Reshaping a nanobody against a Streptomyces DUF6303 protein

The starting design was a 126-residue nanobody that sat against its target, a DUF6303 family protein from Streptomyces, using all three CDR loops. Every complex described here was modeled, and every binding outcome is a prediction rather than a measurement.

Target: MEIKHDGTPYYAALVCSGTFGEPAAWTLHIVDEDGVMSEALFQWPCCSVPVPLLDRYDALAVIGFAPVTGGVEAWSWNECSREGAGSYFIATARVRPLRADELSAATGPTLKRLGM

Starting nanobody: EVQLLESGGGLVQAGDSLRLSCAASGRTSSLQEMGWFRQAPGKEREFVAAIYLTRGYSYYADSVKGRFTISRDNAKNTVYLQMNSLKPEDTAIYYCAAALTIKVTSETLPSDFDYWGQGTQVTVSS

Modelled complex:
């Protein structure tokens, strides 16, 4: 996926899909202006609750994105059906690539690898 | 696909420094993380250091903190491991690894990485 720094709109997609009898996992993806979803960029394995808002923003920053607007209301939640596997959830929010000054403004490690 | 090639291993004395390099080639634009693992004879492969490829954040195993530094040259798709104050217990085959997906877990395991190099030997003598 080529990332354009010219005002092109992007979305983050946070997806939870579980197979019956398996622990749920959440994955984070980027969706481009044509609706093409990237491969999973982050995974929270064995997590049955939605990823906390601040953890979503930390993950986005690690992959070079920032939310366009903050807060829980920026995320649109949908439940979808999957044949033979029950339902899954997709939450989307508008994001933008970090500017060069934002990439260079990072201070020491503010992100951590967390257990479930 | 992605190929990883390590270089820079060798035989050194305790207290010496050594720098390893790992060059990535192929479909490198989808990589999110690169890192180093090591395996001593008769032991399991263990995590050493990793770096996130977009923001450059790095993290380390406790056994190497303060002595080893991981860094990245974005223009060359290459990561480096600077190893200072080497000890005999650092003797191992060092493997470069790369991941398409960052997993948020309490431990960094070999199963978290998708691509592997063939390894480079580091031997630290007393």
């Amino acid at each position: 996926m080529e990332i354009k720094h010219d005002g092109t709109p992007y979305y983050a997609a946070l997806v939870c899909s579980g197979t019956f009898g398996e622990p749920a996992a959440w994955t984070l993806h980027i969706v481009d202006e044509d609706g093409v979803m990237s491969e999973a960029l982050f995974q929270w394995p064995c997590c049955s609750v939605p990823v906390p808002l601040l953890d979503r923003y930390d993950a986005l920053a690690v992959i070079g994105f920032a939310p366009v607007t903050g807060g829980v209301e920026a995320w649109s939640w949908n439940e979808c059906s999957r044949e033979g596997a029950g339902s899954y959830f997709i939450a989307t929010a508008r994001v933008r690539p970090l500017r060069a000054d934002e990439l260079s403004a990072a201070t020491g490690p503010t992100l951590k690898r967390l257990g479930m | 696909e992605v190929q990883l090639l390590e270089s820079g291993g060798g035989l050194v004395q305790a207290g010496d420094s050594l720098r390893l390099s790992c060059a990535a080639s192929g479909r490198t634009s989808s990589l999110q993380e690169m890192g180093w693992f090591r395996q001593a004879p008769g032991k399991e492969r263990e995590f050493v250091a990793a770096i996130y490829l977009t923001r450059g954040y790095s993290y380390y195993a406790d056994s190497v903190k303060g002595r080893f530094t991981i860094s990245r040259d974005n223009a060359k798709n290459t990561v480096y491991l600077q190893m200072n104050s080497l000890k005999p217990e650092d003797t191992a085959i060092y493997y470069c690894a790369a991941a398409l997906t960052i997993k948020v877990t309490s431990e960094t395991l070999p199963s978290d990485f998708d691509y592997w190099g063939q390894g480079t030997q580091v031997t630290v003598s007393s």

Residues are numbered sequentially along each chain, without an antibody numbering scheme. CDR3 ran alongside the target's Leu41–Trp44 strand, with the binder's Ile102 and Val104 making backbone-to-backbone hydrogen bonds to it. CDR2 covered the target's helical Ala61–Ile63 patch, while Gln32 in CDR1 rested on the target's Leu41. The binder's Glu33 and Asp112 formed salt bridges with the target's Arg113.

Each design below made its swaps in the baseline, meaning the best binder so far.

1. Thr54His/Ile102Ala. In CDR2, Thr54 had rested on the target's Ile63. In CDR3, Ile102 had lain against the target's Phe42 and bonded through its backbone to Leu41 and Gln43. Against the baseline, the pair was predicted to leave a far poorer binder. No reliable binding position emerged. Alanine may have offered Phe42 too little surface, or histidine's polar ring may have suited Ile63 badly.

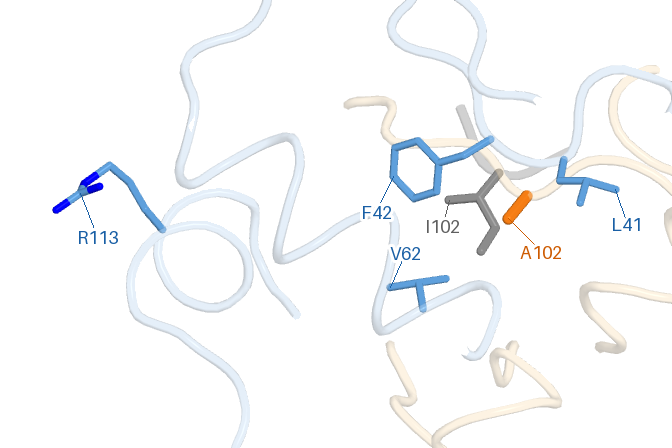
Ile102Ala near the target's Leu41 and Phe42, with the old side chain gray, the new one orange and target residues blue. The close-ups each come from a single predicted structure, whose polar contacts are dashed; the text follows the consensus of the predictions, so the two can differ.

2. Thr105Trp/Ser106Leu. Further along CDR3, Thr105 had sat against the target's Pro45, and Ser106 had only grazed its Gly115. Predicted binding after these swaps was weaker. Tryptophan still met Pro45, and leucine merely brushed the target's tail from Arg113 to Met116. The added bulk apparently found no pocket to fill.

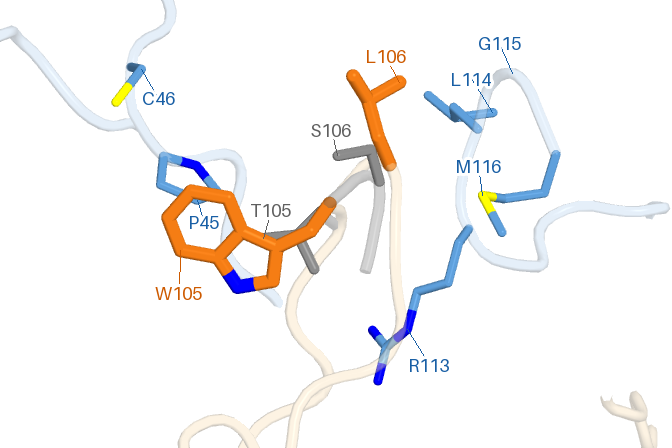
Thr105Trp/Ser106Leu with the target's Pro45 and Arg113–Met116.

3. Thr101Val/Val104Ile. In CDR3, Thr101 had hydrogen-bonded to the backbone of the target's Ala40 and lain along Ala40–Gln43. Val104 had touched the target's Phe42 and Trp44, with a backbone bond to Gln43. With both swaps in, predicted affinity fell. Ile104 kept those contacts and reached the target's Leu111, but Val101 retained only Ala40 and Phe42. Valine has threonine's shape without its hydroxyl, so the lost hydrogen bond was a plausible, though untested, cause.

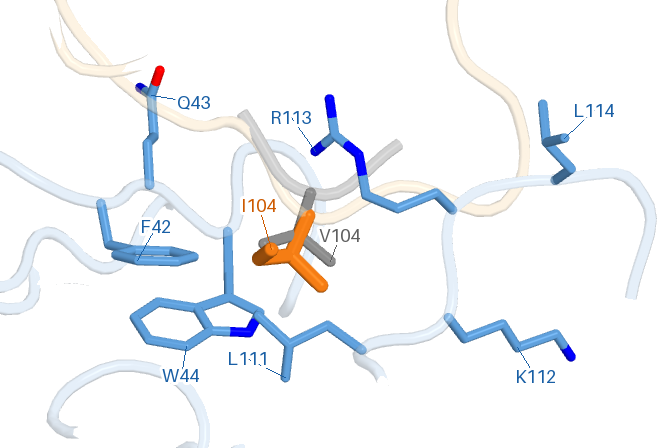
Val104Ile among the target's Phe42, Gln43, Trp44 and Leu111.

4. Tyr59Asp/Ser106Pro. Tyr59 in CDR2 had leaned on the target's Arg113 and hydrogen-bonded to it, while Ser106 had skimmed the target's Gly115. Next to the baseline, this variant was predicted to bind about equally well. Asp59 hardly reached Arg113 despite its complementary charge, and Pro106 just brushed the target's Met116. Neither original side chain seemed essential, and the baseline stayed.

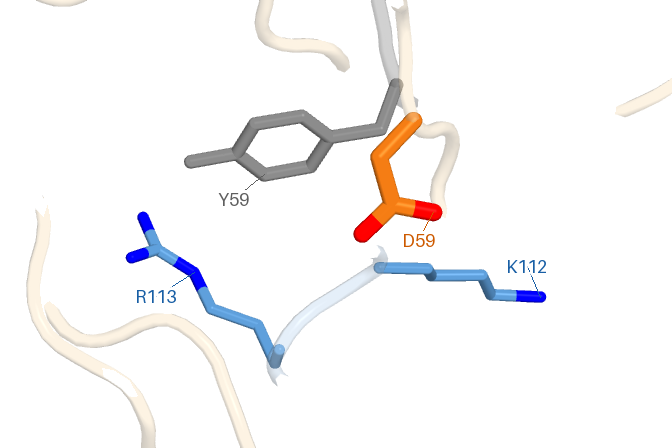
Tyr59Asp beside the target's Lys112 and Arg113.

5. Glu33Tyr/Thr101Leu. Glu33 in CDR1 had formed a salt bridge with the target's Arg113, and Thr101 had bonded to the backbone of the target's Ala40. Introduced together, the swaps were a large setback for predicted binding. The model could not place the nanobody with any certainty. Tyrosine cannot make a salt bridge and leucine has no hydroxyl, so either loss could have mattered.

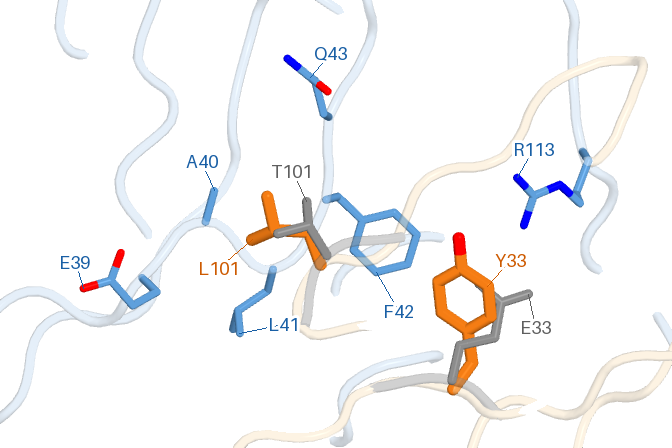
Glu33Tyr/Thr101Leu laid onto the baseline's pose, with the target's Glu39–Gln43 and Arg113.

6. Lys103Ser. This CDR3 lysine had hydrogen-bonded to the target's Arg113 through its own backbone. The swap was predicted to leave an essentially unchanged binder. Serine instead touched and hydrogen-bonded to the target's Gln43, and the binder's Tyr59 picked up the target's Met116. The long, charged side chain looked dispensable, but the swap was not kept.

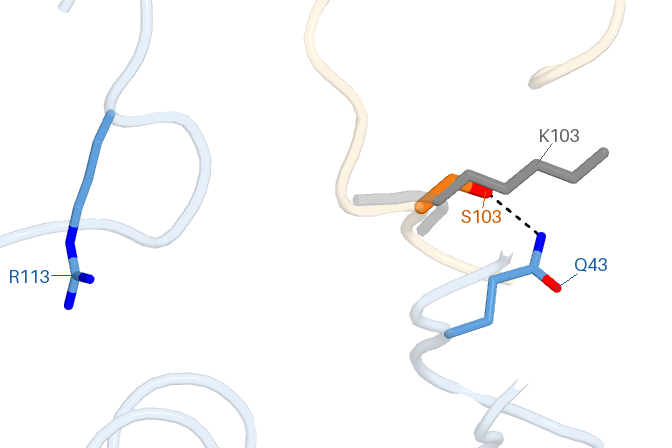
Lys103Ser with the target's Gln43 and Arg113.

7. Leu100Asp/Thr108Phe. Both CDR3 residues had been at the fringe, Leu100 lightly touching the target's Ala40 and Leu41, and Thr108 its Arg113. Predicted binding afterward was much weaker. No convincing complex formed, and such faint original contacts did not explain why. The new negative charge or the large ring may have disturbed the loop or its approach.

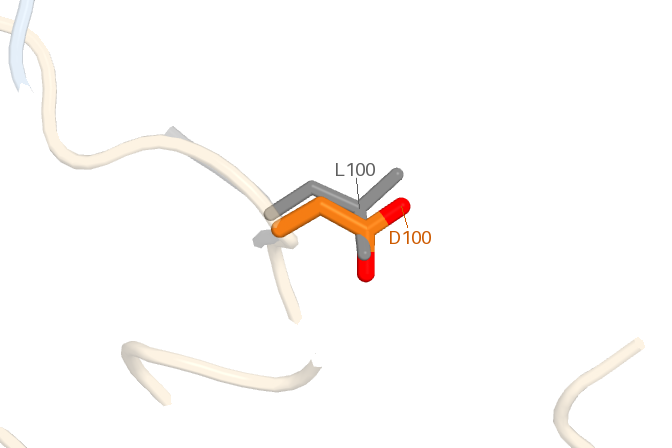
Leu100Asp, with no target residue close enough to be drawn.

8. Thr105Asp. Thr105 had rested against the target's Pro45. With aspartate in its place, predicted affinity roughly held. The new side chain only skimmed Pro45, suggesting that this contact contributed little and that a small polar residue was acceptable here. The baseline remained.

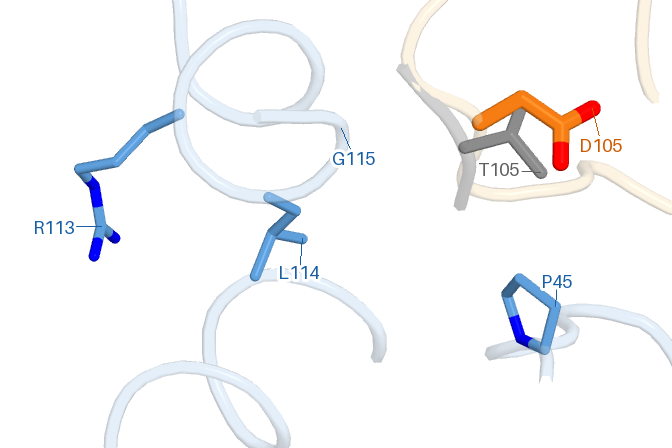
Thr105Asp near the target's Pro45 and Arg113–Gly115.

9. Tyr59Gly. This removed the whole side chain that had pressed against and hydrogen-bonded to the target's Arg113. The variant was predicted to bind about as well as the baseline, which was retained. Glycine made no lasting contact with the target. Together with design 4, this implied that a good-looking interaction can carry very little weight.

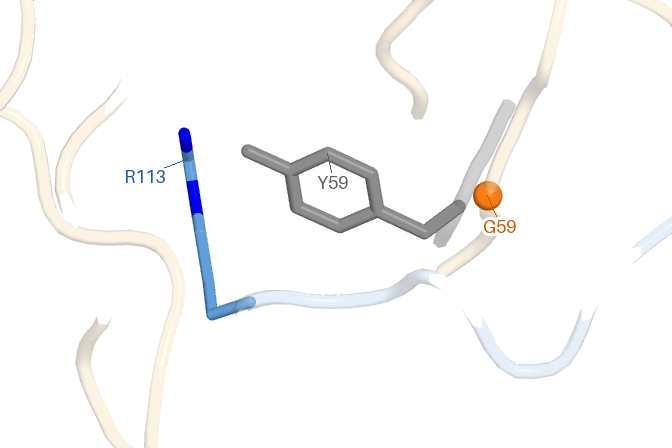
Tyr59Gly opposite the target's Arg113.

10. Tyr52Trp/Lys103Gly. Tyr52 in CDR2 had lain against the target's Val62, and the backbone of Lys103 had bonded to the target's Arg113. The combination was a major setback for predicted binding. It gave no trustworthy docked structure. Since serine had been tolerated at 103, losing the lysine side chain was an unlikely explanation. Tryptophan may have crowded the helix, or glycine may have made CDR3 too flexible.

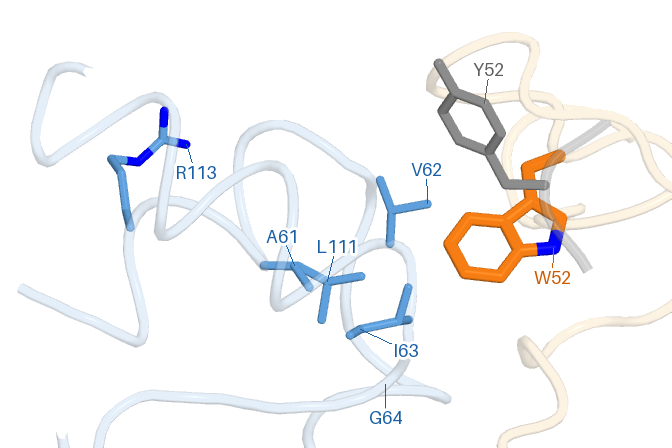
Tyr52Trp beside the target's Ala61–Gly64, Leu111 and Arg113.

11. Thr54Trp/Ser106Trp. Thr54 had sat on the target's Ile63, and Ser106 had been just within reach of its Gly115. Two tryptophans were predicted to leave a much poorer binder. The nanobody's position became uncertain. As in design 1, a ring at 54 accompanied the drop, hinting at limited room beside Ile63, though both designs carried a second swap.

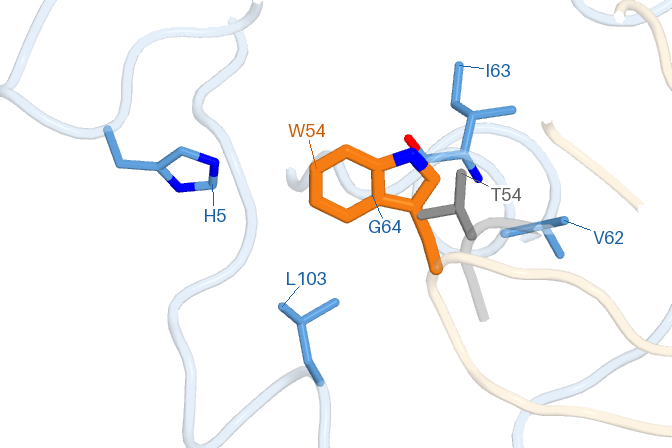
Thr54Trp near the target's His5, Val62–Gly64 and Leu103.

12. Leu100Lys/Ser106Asp. Leu100 had made glancing contact with the target's Ala40 and Leu41, and Ser106 with its Gly115. Predicted binding after these swaps was stronger, and this design became the baseline. Lys100 formed a salt bridge with the target's Glu39, while Asp106 had no persistent partner. The bridge was the likelier contributor, although neither swap was tried alone. A nearby glutamate could also have repelled the aspartate placed at 100 in design 7.

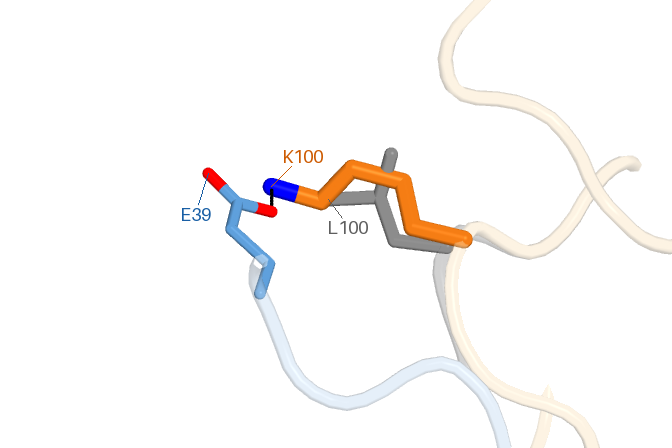
Leu100Lys with the target's Glu39.

13. Thr54Ile/Tyr57Ile. In this baseline's CDR2, Thr54 had touched the target's Ile63, and Tyr57 its Val62, Thr107 and Leu111. When both became isoleucine, predicted affinity rose, and the pair was carried forward. Ile54 stayed on Ile63 and Ile57 kept only Val62, while the binder's Arg55 stopped resting against the target's Ala61. With no new partners gained, the benefit probably came from fit: branched hydrocarbon side chains suit a patch made of valine and isoleucine.

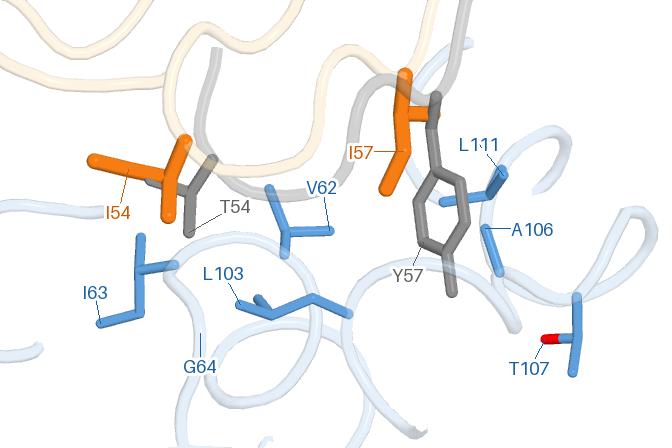
Thr54Ile/Tyr57Ile with the target's Val62, Ile63, Thr107 and Leu111.

14. Tyr52Val/Ile54Pro. Tyr52 and Ile54 had covered the target's Val62 and Ile63, respectively. Next to the baseline, the variant was predicted to bind worse. Both contacts survived, but the nanobody shifted. Its Arg55 lost a hydrogen bond to the backbone of the target's Glu102 and met the target's Gly64, while its Tyr59 reached the target's Met116. A smaller residue at 52 or proline's constrained backbone may have changed how CDR2 was seated.

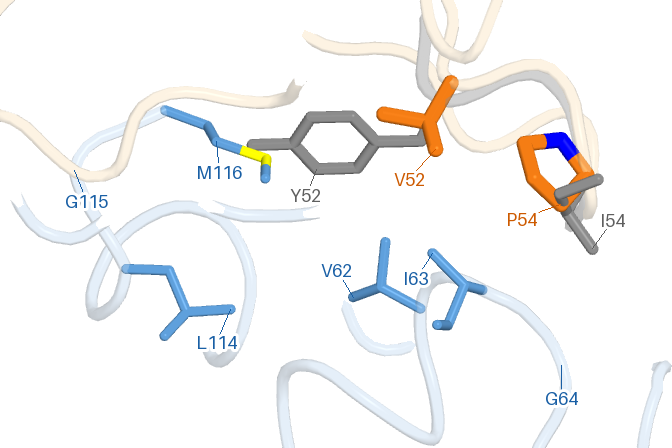
Tyr52Val/Ile54Pro beside the target's Val62, Ile63 and Gly64.

15. Pro110Asp. This CDR3 proline had made no consistent contact with the target. The swap was about neutral for predicted binding and was not adopted. Aspartate found no partner either, as might be expected for a position away from the interface.

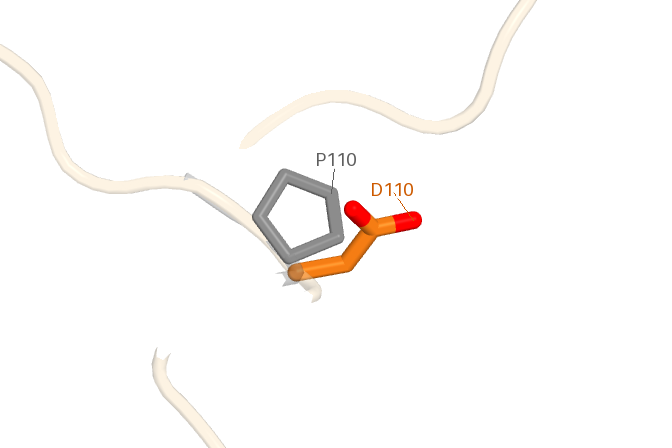
Pro110Asp, with no target residue near enough to be drawn.

16. Ile102Leu/Glu107Thr. Ile102 had rested on the target's Phe42 and bonded to the backbone of its Leu41 and Gln43. Glu107, also in CDR3, had grazed the target's Met116. These swaps were predicted to leave a far poorer binder. Leu102 preserved the strand contacts, and Thr107 had no stable partner. Elsewhere, the binder's Arg55 lost its bond to the target's Glu102, and Thr105 left the target's Pro45. These changes hardly explained so large a drop. Isoleucine, which branches close to the backbone, may have supported the strand shape better than leucine.

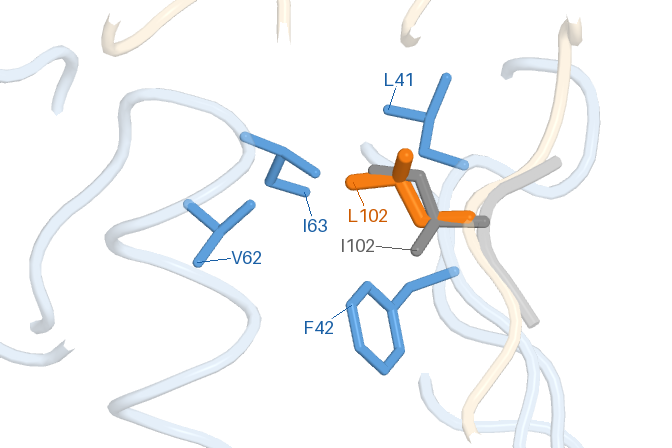
Ile102Leu with the target's Leu41, Phe42, Val62 and Ile63.

17. Thr105Trp. Thr105 had again been resting on the target's Pro45, and this time it was swapped alone. Predicted binding was weaker. Tryptophan kept the Pro45 contact, and the binder's Thr101 gained one with the target's Leu41, so the contacts offered no clear cause. Given that aspartate had been tolerated, bulk was the likely problem, and this swap could have accounted for design 2 as well.

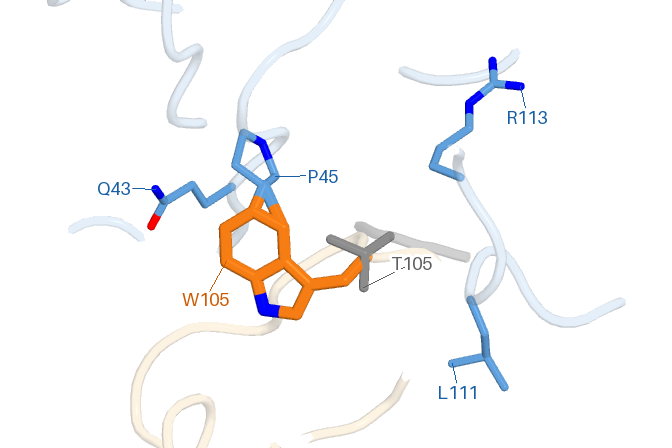
Thr105Trp near the target's Gln43, Pro45, Leu111 and Arg113.

18. Gln32His. Gln32 in CDR1 had lain against the target's Leu41. With histidine there, predicted affinity rose, and the swap was kept. His32 stayed on Leu41, perhaps offering it a flatter, more rigid surface. The binder's Tyr52 gained the target's Leu111, and Arg55 gained the target's Gly64 while losing its bond to Glu102. The salt bridge from Lys100 to the target's Glu39 also disappeared, so it was apparently not essential.

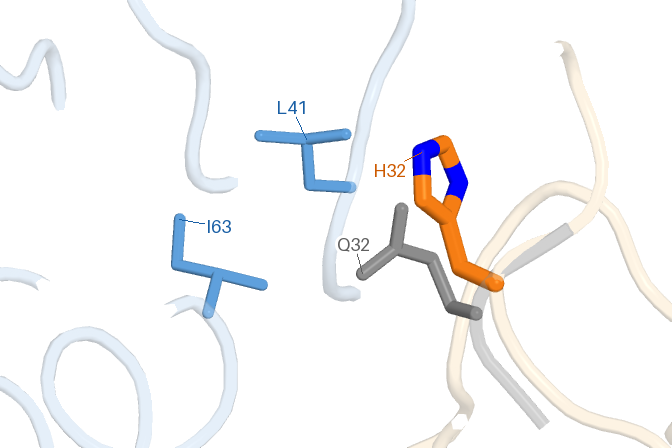
Gln32His beside the target's Leu41 and Ile63.

Design 18 was the best overall, combining Gln32His/Thr54Ile/Tyr57Ile/Leu100Lys/Ser106Asp. It was predicted to bind far better than the starting design, with a confidently modeled interface.

Final nanobody: EVQLLESGGGLVQAGDSLRLSCAASGRTSSLHEMGWFRQAPGKEREFVAAIYLIRGISYYADSVKGRFTISRDNAKNTVYLQMNSLKPEDTAIYYCAAAKTIKVTDETLPSDFDYWGQGTQVTVSS

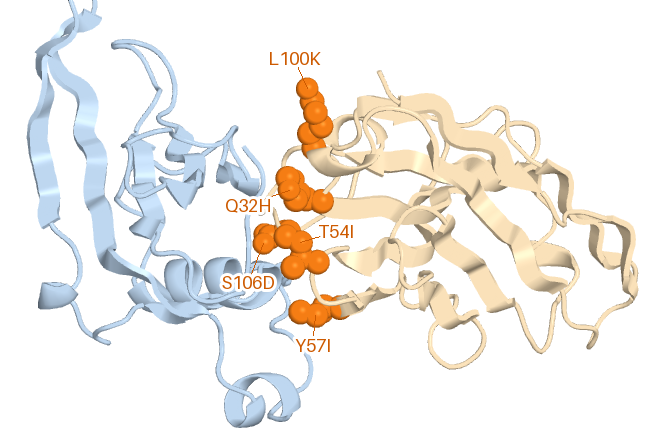
The whole final complex, with the target pale blue, the binder pale orange and the side chains that differ from the start as orange spheres.

So what did this target want? The predictions favored a binder that paired its CDR3 backbone with the target's Leu41–Trp44 strand. Thr101 supplied a hydroxyl for the backbone of the target's Ala40, while Ile102 and Val104 laid branched hydrophobic side chains against the target's Phe42. Even conservative changes to these three accompanied weaker predicted binding, though always in paired swaps.

Over the target's Val62 and Ile63, the predictions favored isoleucine at binder positions 54 and 57 alongside the original Tyr52. The binder's Arg55, never swapped, bonded to the backbone of the target's Ala61 and reached its Leu98 and Leu103. Histidine at 32, against the target's Leu41, was the one gain traceable to a single swap. Lysine at 100 with aspartate at 106 was also favored, although neither that lysine's salt bridge nor the original ones to the target's Arg113 featured in the final interface.

Binder positions 59, 103, 105 and 110 accepted certain small or polar replacements with little predicted effect. The clearest thing to avoid was tryptophan at 105. With less certainty, the predictions also argued against rings at 54, tryptophan or valine at 52, tyrosine at 33 and a negative charge at 100.